The target is a bacterial monooxygenase.

Target sequence: MITALVQFKLPQPITVEKAKEIFLSTAPRYRDIDGLIRKYYLLSENGEVAGGVYLWRSHEDAEKLYTDAWRNLIAEKYSAEPTVQYFASPVIVDNLVGNIITDA

Starting minibinder sequence: SSAELRRLQRMYEELEREFDRVKRELEREGSGERRRRLFREMVAILMAMDQLPVMIFILEEEEAAANS

Backbone model:
């Protein structure tokens, strides 16, 4: 399992209440993405950085997604480039369900 | 500005159409390199769509403030 952390700086801060409203407008499209186990929408405490945490089932699907068209498209429009970091996620603790999930 | 706001709104609409197109193509692909390429494209489009509504909201707020 692979985690991607995506961050992009906002030109002005927003509140968490407004961010939630905006994030809900795109969230339904993620419900049926094959290989996506979880997604967290993020807003920094000062409201100046937004982003996402994506938990992917496959390393191959995660690493190759974030380099080309997406970065060019966004960087040109915002004069700022989003950052993407990849992490192995071999262990997940889920206290809501009560499980510890591991890679095979 | 109003021109930039309209440009981002049109860009978002274009990304929505491209997402739907790629998703339909992916549903018809069984396996192989084309399926992997389509999947990468679909996710890239979807992630770009995540950023635009936030930027559009900020520009809408700026336009509303300028008109008040």
């Amino acid at each position: 399992m692979i985690t991607a952390l995506v961050q992009f700086k906002l030109p002005q801060p927003i509140t968490v209440e407004k961010a939630k409203e905006i994030f809900l407008s795109t969230a339904p499209r993620y419900r049926d993405i094959d290989g996506l186990i979880r997604k967290y929408y993020l807003l920094s405490e000062n409201g100046e950085v937004a982003g996402g945490v994506y938990l992917w089932r496959s390393h191959e699907d995660a690493e190759k997604l974030y380099t080309d068209a997406w970065r060019n498209l966004i960087a040109e429009k915002y004069s700022a480039e989003p950052t993407v970091q990849y992490f192995a996620s071999p262990v997940i603790v889920d206290n809501l369900v009560g499980n510890i999930i591991t890679d095979a | 500005s109003s021109a930039e706001l309209r440009r981002l709104q049109r860009m978002y609409e274009e990304l929505e159409r491209e997402f739907d197109r790629v998703k339909r193509e992916l549903e018809r692909e069984g396996s192989g390199e084309r399926r992997r390429r389509l999947f990468r494209e679909m996710v890239a489009i979807l992630m770009a769509m995540d950023q635009l509504p936030v930027m559009i909201f900020i520009l809408e707020e700026e336009e509303a403030a300028a008109n008040s």

All structures and binding effects described here were computed, and none was measured.

## Design 1

The predicted binding outlook for R40K+F57L+E62R was neutral, so the starting sequence remained the baseline. Binder position 40 shifted from target K64 to L65, and the smaller L57 kept target K18 and I22 but lost I14. R62 still hydrogen-bonded to target Q12, whose amide can partner either charge.

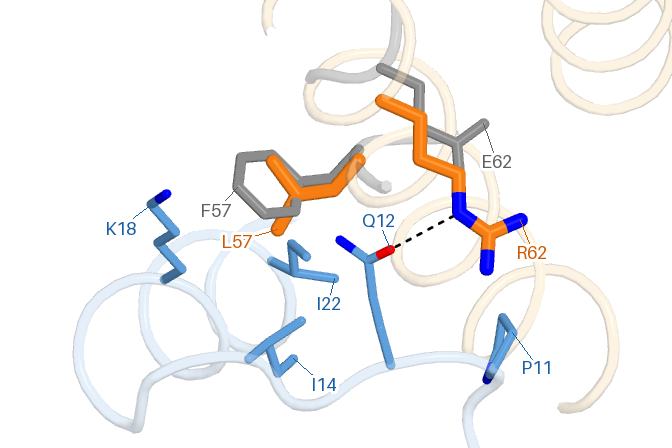
F57L+E62R near target Q12, I14, K18 and I22, with old side chains gray, new ones orange and target residues blue. Throughout, dashed lines are the polar contacts of just the one model drawn; the text counts only contacts that most of the models share.

## Design 2

In the modelled complex, L15M+L52W+P53W was affinity-neutral and was set aside. All three positions had made little contact. Now M15 and W52 reached target Y78, while W53 lay against target I22 and hydrogen-bonded to S25. The added contacts brought no evident benefit.

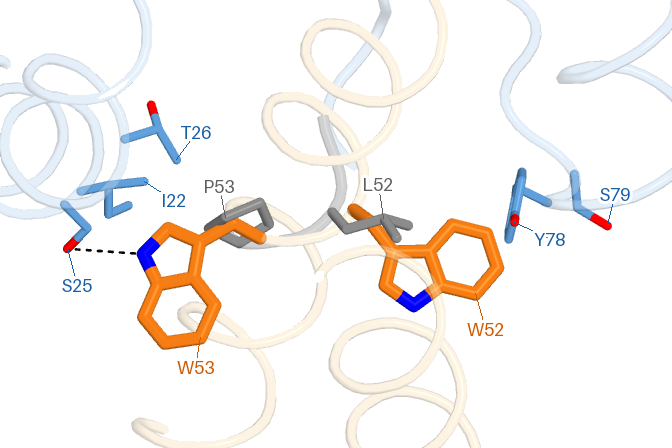
P53W+L52W near target I22, S25, Y78 and S79.

## Design 3

For E16Y+M49Y+D50W, expected binding was on par with the baseline, which stood. Y16 replaced a salt bridge to target R29 with a hydrogen bond, and Y49 extended to target T26. W50 gave up the aspartate's salt bridge to target K39 and hydrogen bonds to T26 and Y30, perhaps compensating by packing against target F23 and Y41.

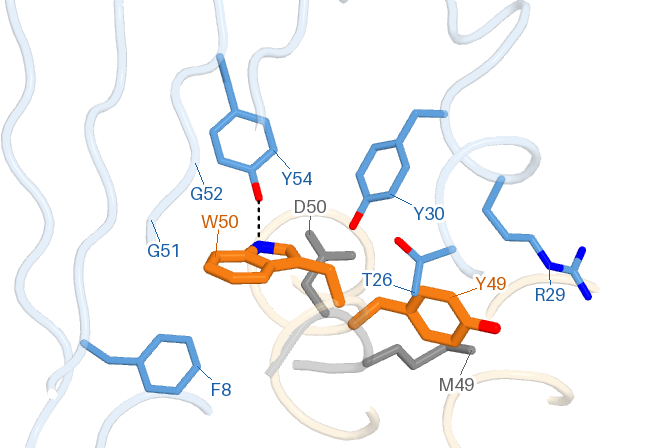
D50W+M49Y among target T26, R29, Y30 and Y54.

## Design 4

R7Y+D50W+I58M had a negative predicted outlook and was dropped. Y7 removed a positive charge near target K77 but found no lasting partner, and M58 added target L10. W50 again sacrificed most of the aspartate's polar contacts, a plausible cost, although design 3 had tolerated it in different company.

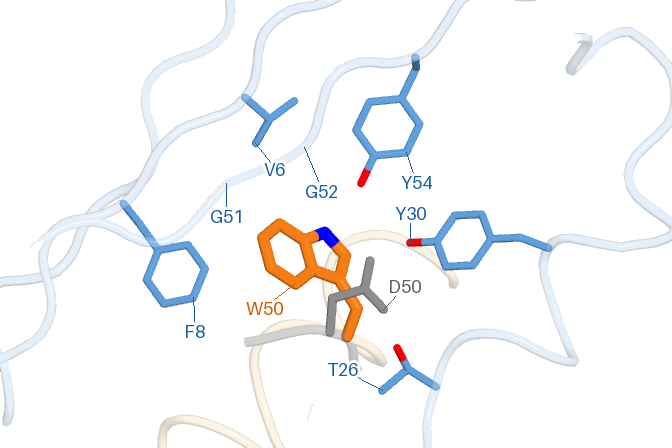
D50W among target F8, T26, Y30 and Y54.

## Design 5

F19R+L46F+I58L was computed to reduce affinity and was discarded. Binder F19 and L46 had both rested against target R29, and I58 against the target's P11 loop. The variant could not be placed reliably, so charge repulsion from R19 or crowding by F46 is only conjecture.

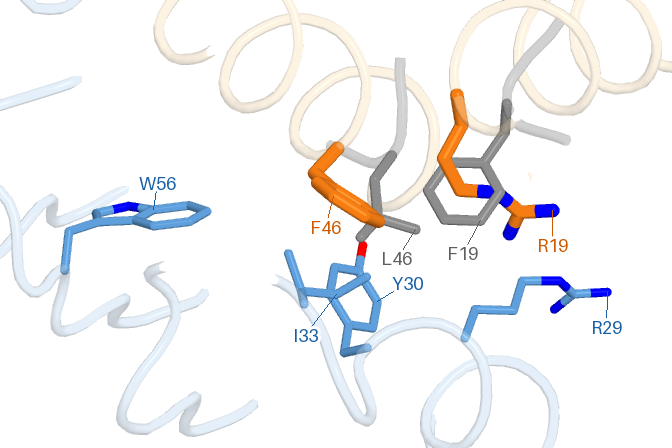
L46F+F19R with target R29, Y30, I33 and W56.

## Design 6

With L46G+Q51E+F57Y, binding was expected to match the baseline, so nothing carried forward. G46 lost the leucine's packing against target R29, Y30 and I33, but its backbone hydrogen-bonded to Y30. E51 kept target F8 and traded I74 for a hydrogen bond to S79. Y57 preserved the ring's contacts with target I14, K18 and I22.

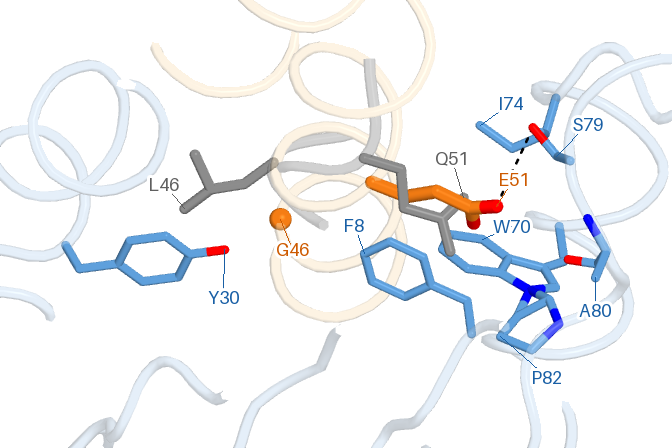
Q51E+L46G near target F8, Y30, I74 and S79.

## Design 7

For F39G+Q51E+F57Y the predicted outlook was positive, and it became the baseline. G39 shed contacts with target I33, D34, W56 and D61, while binder K23 gained a salt bridge to target D32. E51 lay against target F8 and Y78, and Y57 kept the phenylalanine's partners. Only the glycine's location differed from design 6. Removing F39 may have let the helix settle differently, but the contacts do not establish why it was preferred.

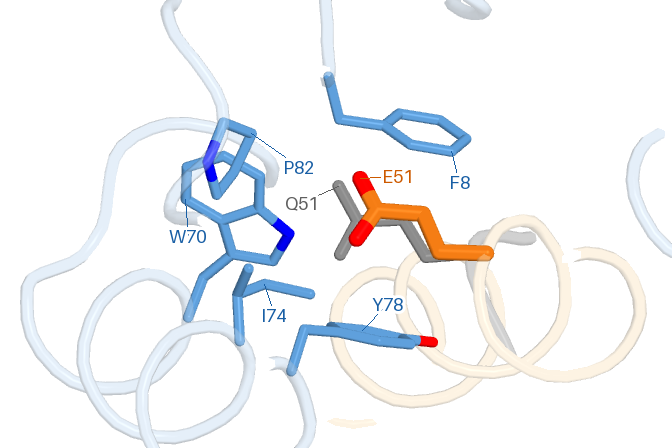
Q51E near target F8, I74 and Y78.

## Design 8

M42W+E51F+Y57E sharply reduced modelled affinity and was not kept. W42 touched the same target residues as the methionine, D32 and I33, and F51 added target I74. E57 gained a salt bridge to target K18 but lost I14. Putting a charge on that largely hydrophobic patch may have hurt, as may the added bulk elsewhere.

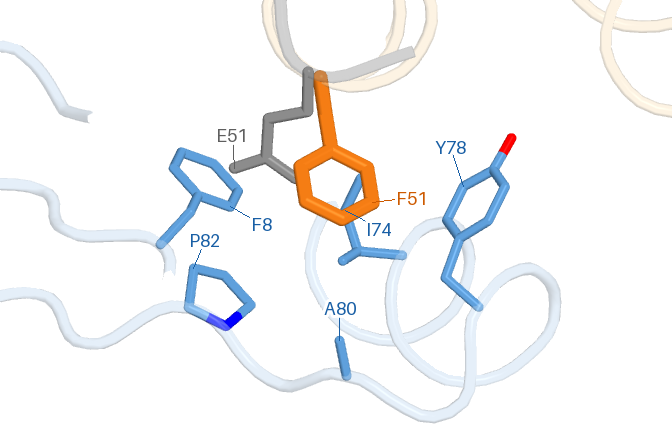
E51F beside target F8, I74 and Y78.

## Design 9

L26A+A48D+E51Q was expected to bind far more strongly than the baseline, and replaced it. A48 had touched target L73 and made a backbone hydrogen bond to Y78. D48 instead hydrogen-bonded to target W70 and the backbone of N72 and L73, and a short carboxylate suits such a loop's NH groups. That is an appealing explanation, but the restored Q51 also regained target I74. Binder position 26 stayed off the interface.

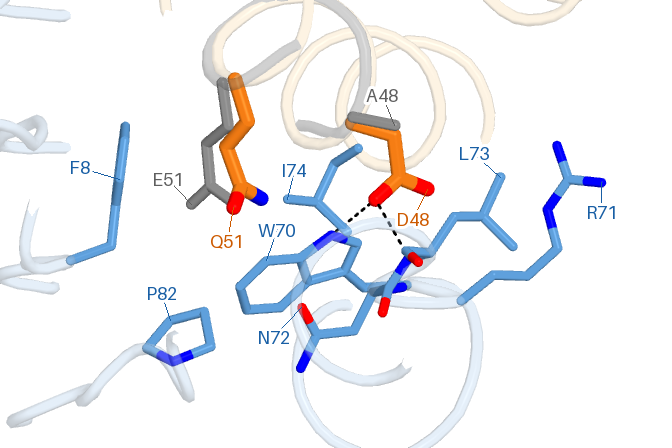
A48D+E51Q with target F8, W70, N72, L73 and I74.

## Design 10

The computed outlook for E16I+R35V+I45L was strongly negative, and the baseline held. I16 could not keep the salt bridge to target R29, V35 lost target D34, and L45 lost a glancing contact with target R71. Replacing charged residues that faced opposite charges seems the likeliest cost.

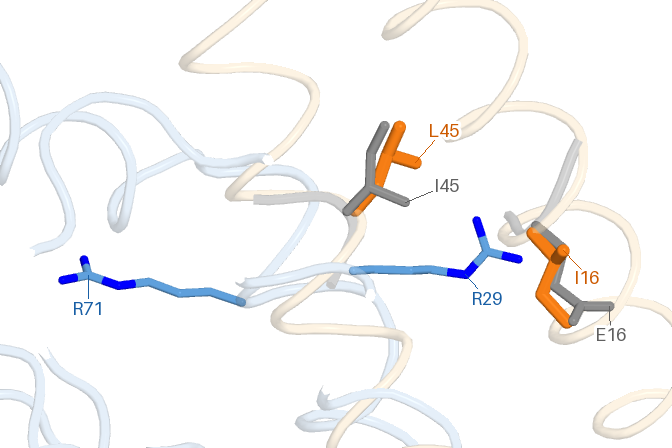
E16I+I45L near target R29 and R71.

## Design 11

In the predicted complex, E16Y+R35V+V43I greatly lowered affinity and was dropped. Y16 hydrogen-bonded to target R29 in place of the salt bridge, V35 again lost target D34, and I43 exchanged target Y54 for K64. Since design 3 had tolerated E16Y, suspicion falls on R35V, shared with design 10, though it was never tested alone.

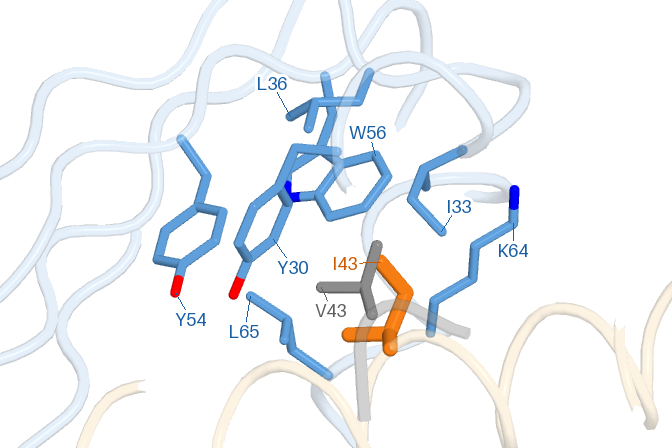
V43I among target I33, Y54, W56, K64 and L65.

## Design 12

For E33K+R36E+D48A, expected binding was weaker than that of the baseline, which stayed. A48 surrendered the loop hydrogen bonds and touched only target I74. E36 lost the arginine's salt bridge to target D61, while binder position 33 had hardly been engaged. Either polar loss could account for the decline.

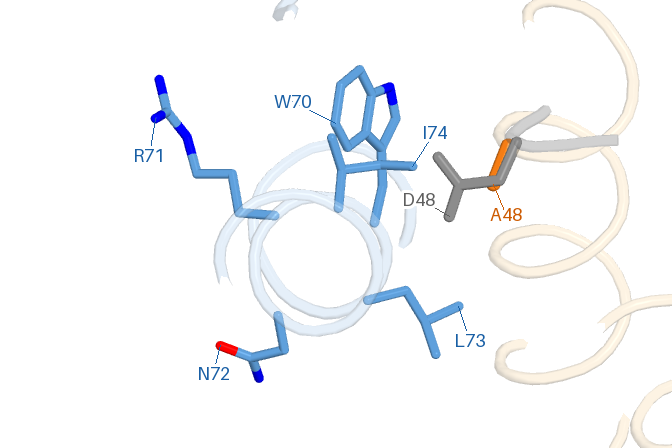
D48A beside target W70, N72, L73 and I74.

## Design 13

P53A alone had a positive predicted outlook and joined the baseline. Alanine, like proline, only grazed target I22 and S25. Elsewhere binder M49 gained target T26, while binder Y12 and D50 lost contacts. These shifts explain little, so the benefit plausibly came from relieving the helix of a proline.

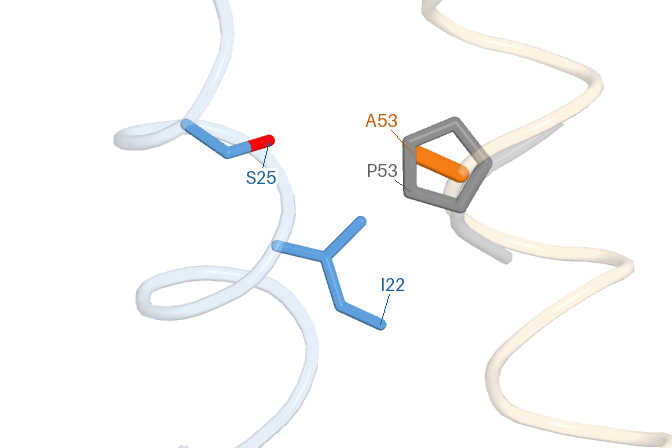
P53A near target I22 and S25.

## Design 14

R34E+D48Q+Q51R was modelled as affinity-neutral and was not adopted. Binder position 34 remained out of contact, and R51 kept target F8 while exchanging I74 for P82. Q48 touched target L73 without the aspartate's hydrogen bonds, so either those were dispensable here or another swap offset their loss.

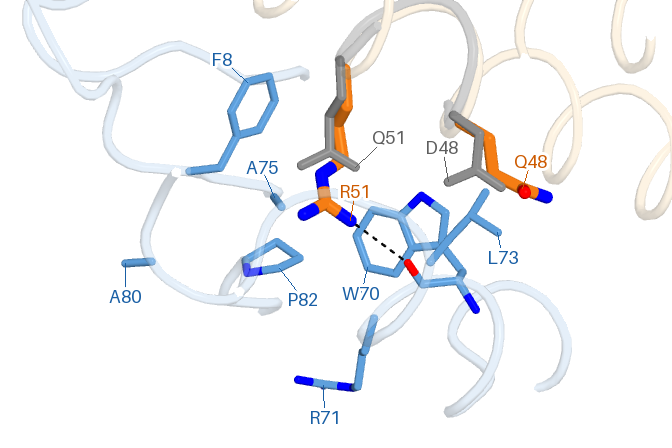
Q51R+D48Q with target F8, W70, L73 and P82.

## Design 15

R40V+D50H+A53L was expected to bind far more weakly than the baseline and was discarded. V40 lost a salt bridge to target D61, and L53 pressed against target I22. H50 met target F8, F23 and Y41 but abandoned the polar links to T26, Y30 and K39. The new packing apparently failed to repay those losses.

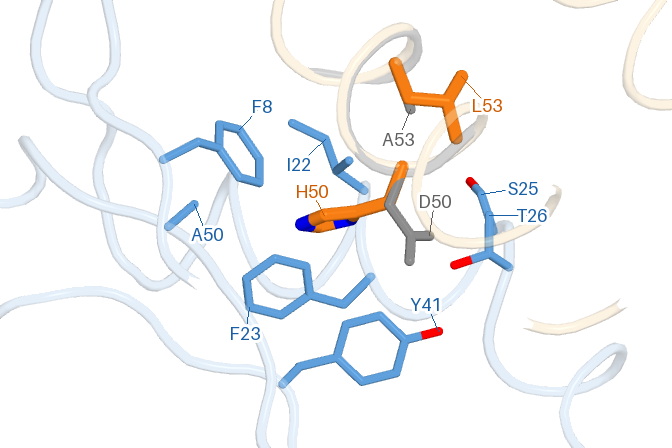
D50H+A53L among target F8, I22, F23, T26 and Y41.

## Design 16

The predicted outlook for Y12F was neutral, leaving the baseline unchanged. The tyrosine had only brushed target S25 and T26, and the phenylalanine settled against T26, suggesting that the hydroxyl mattered little.

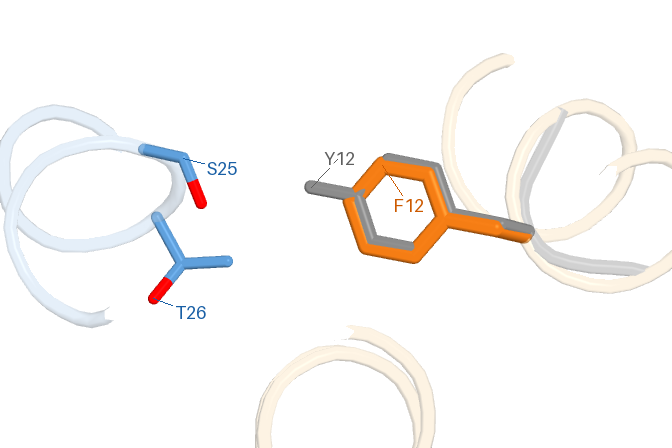
Y12F near target S25 and T26.

## The resulting binder

The best overall was design 13, carrying L26A+F39G+A48D+P53A+F57Y. It was predicted to bind far better than the start, with a confidently modelled interface.

Final sequence: SSAELRRLQRMYEELEREFDRVKREAEREGSGERRRRLGREMVAILMDMDQLAVMIYILEEEEAAANS

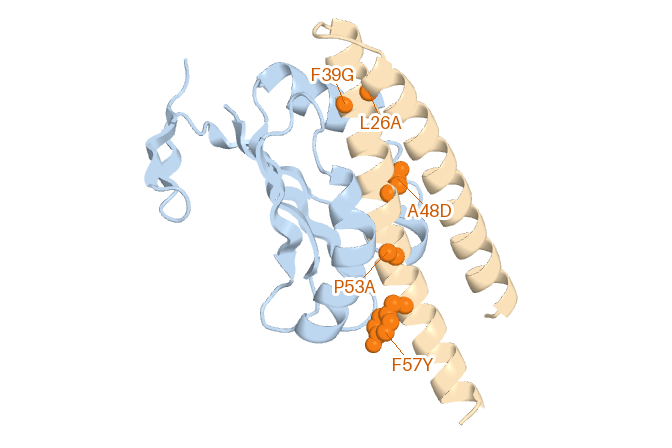
The final complex, with the target pale blue, the binder pale orange and side chains that differ from the start as orange spheres.

## What this target wants

The predictions favor a binder whose second helix carries most of the interface. Hydrophobic V43 and M47 sit against target Y54 and L65, while V54, M55 and I58 cover the target loop from L10 to I14. An aromatic ring at binder position 57 spans target I14, K18 and I22, although leucine was tolerated.

Short acids appear to suit two polar sites, with binder D48 at the target's W70 to L73 loop and binder D50 at target T26, Y30 and K39. Each was nevertheless replaced in a neutral design. Around them, the models favor complementary charges, with binder E16, R35, R36 and R40 facing target R29, D34 and D61.

Alanine is preferred to proline at binder position 53, the only gain isolated by a single swap, and position 39 needs no large side chain. The combined swaps suggest avoiding valine at 35, acids at 36 or 57, and simultaneous loss of the salt bridges at 40 and 50. Adding bulky aromatics for more contact brought no predicted gain in any combination tried.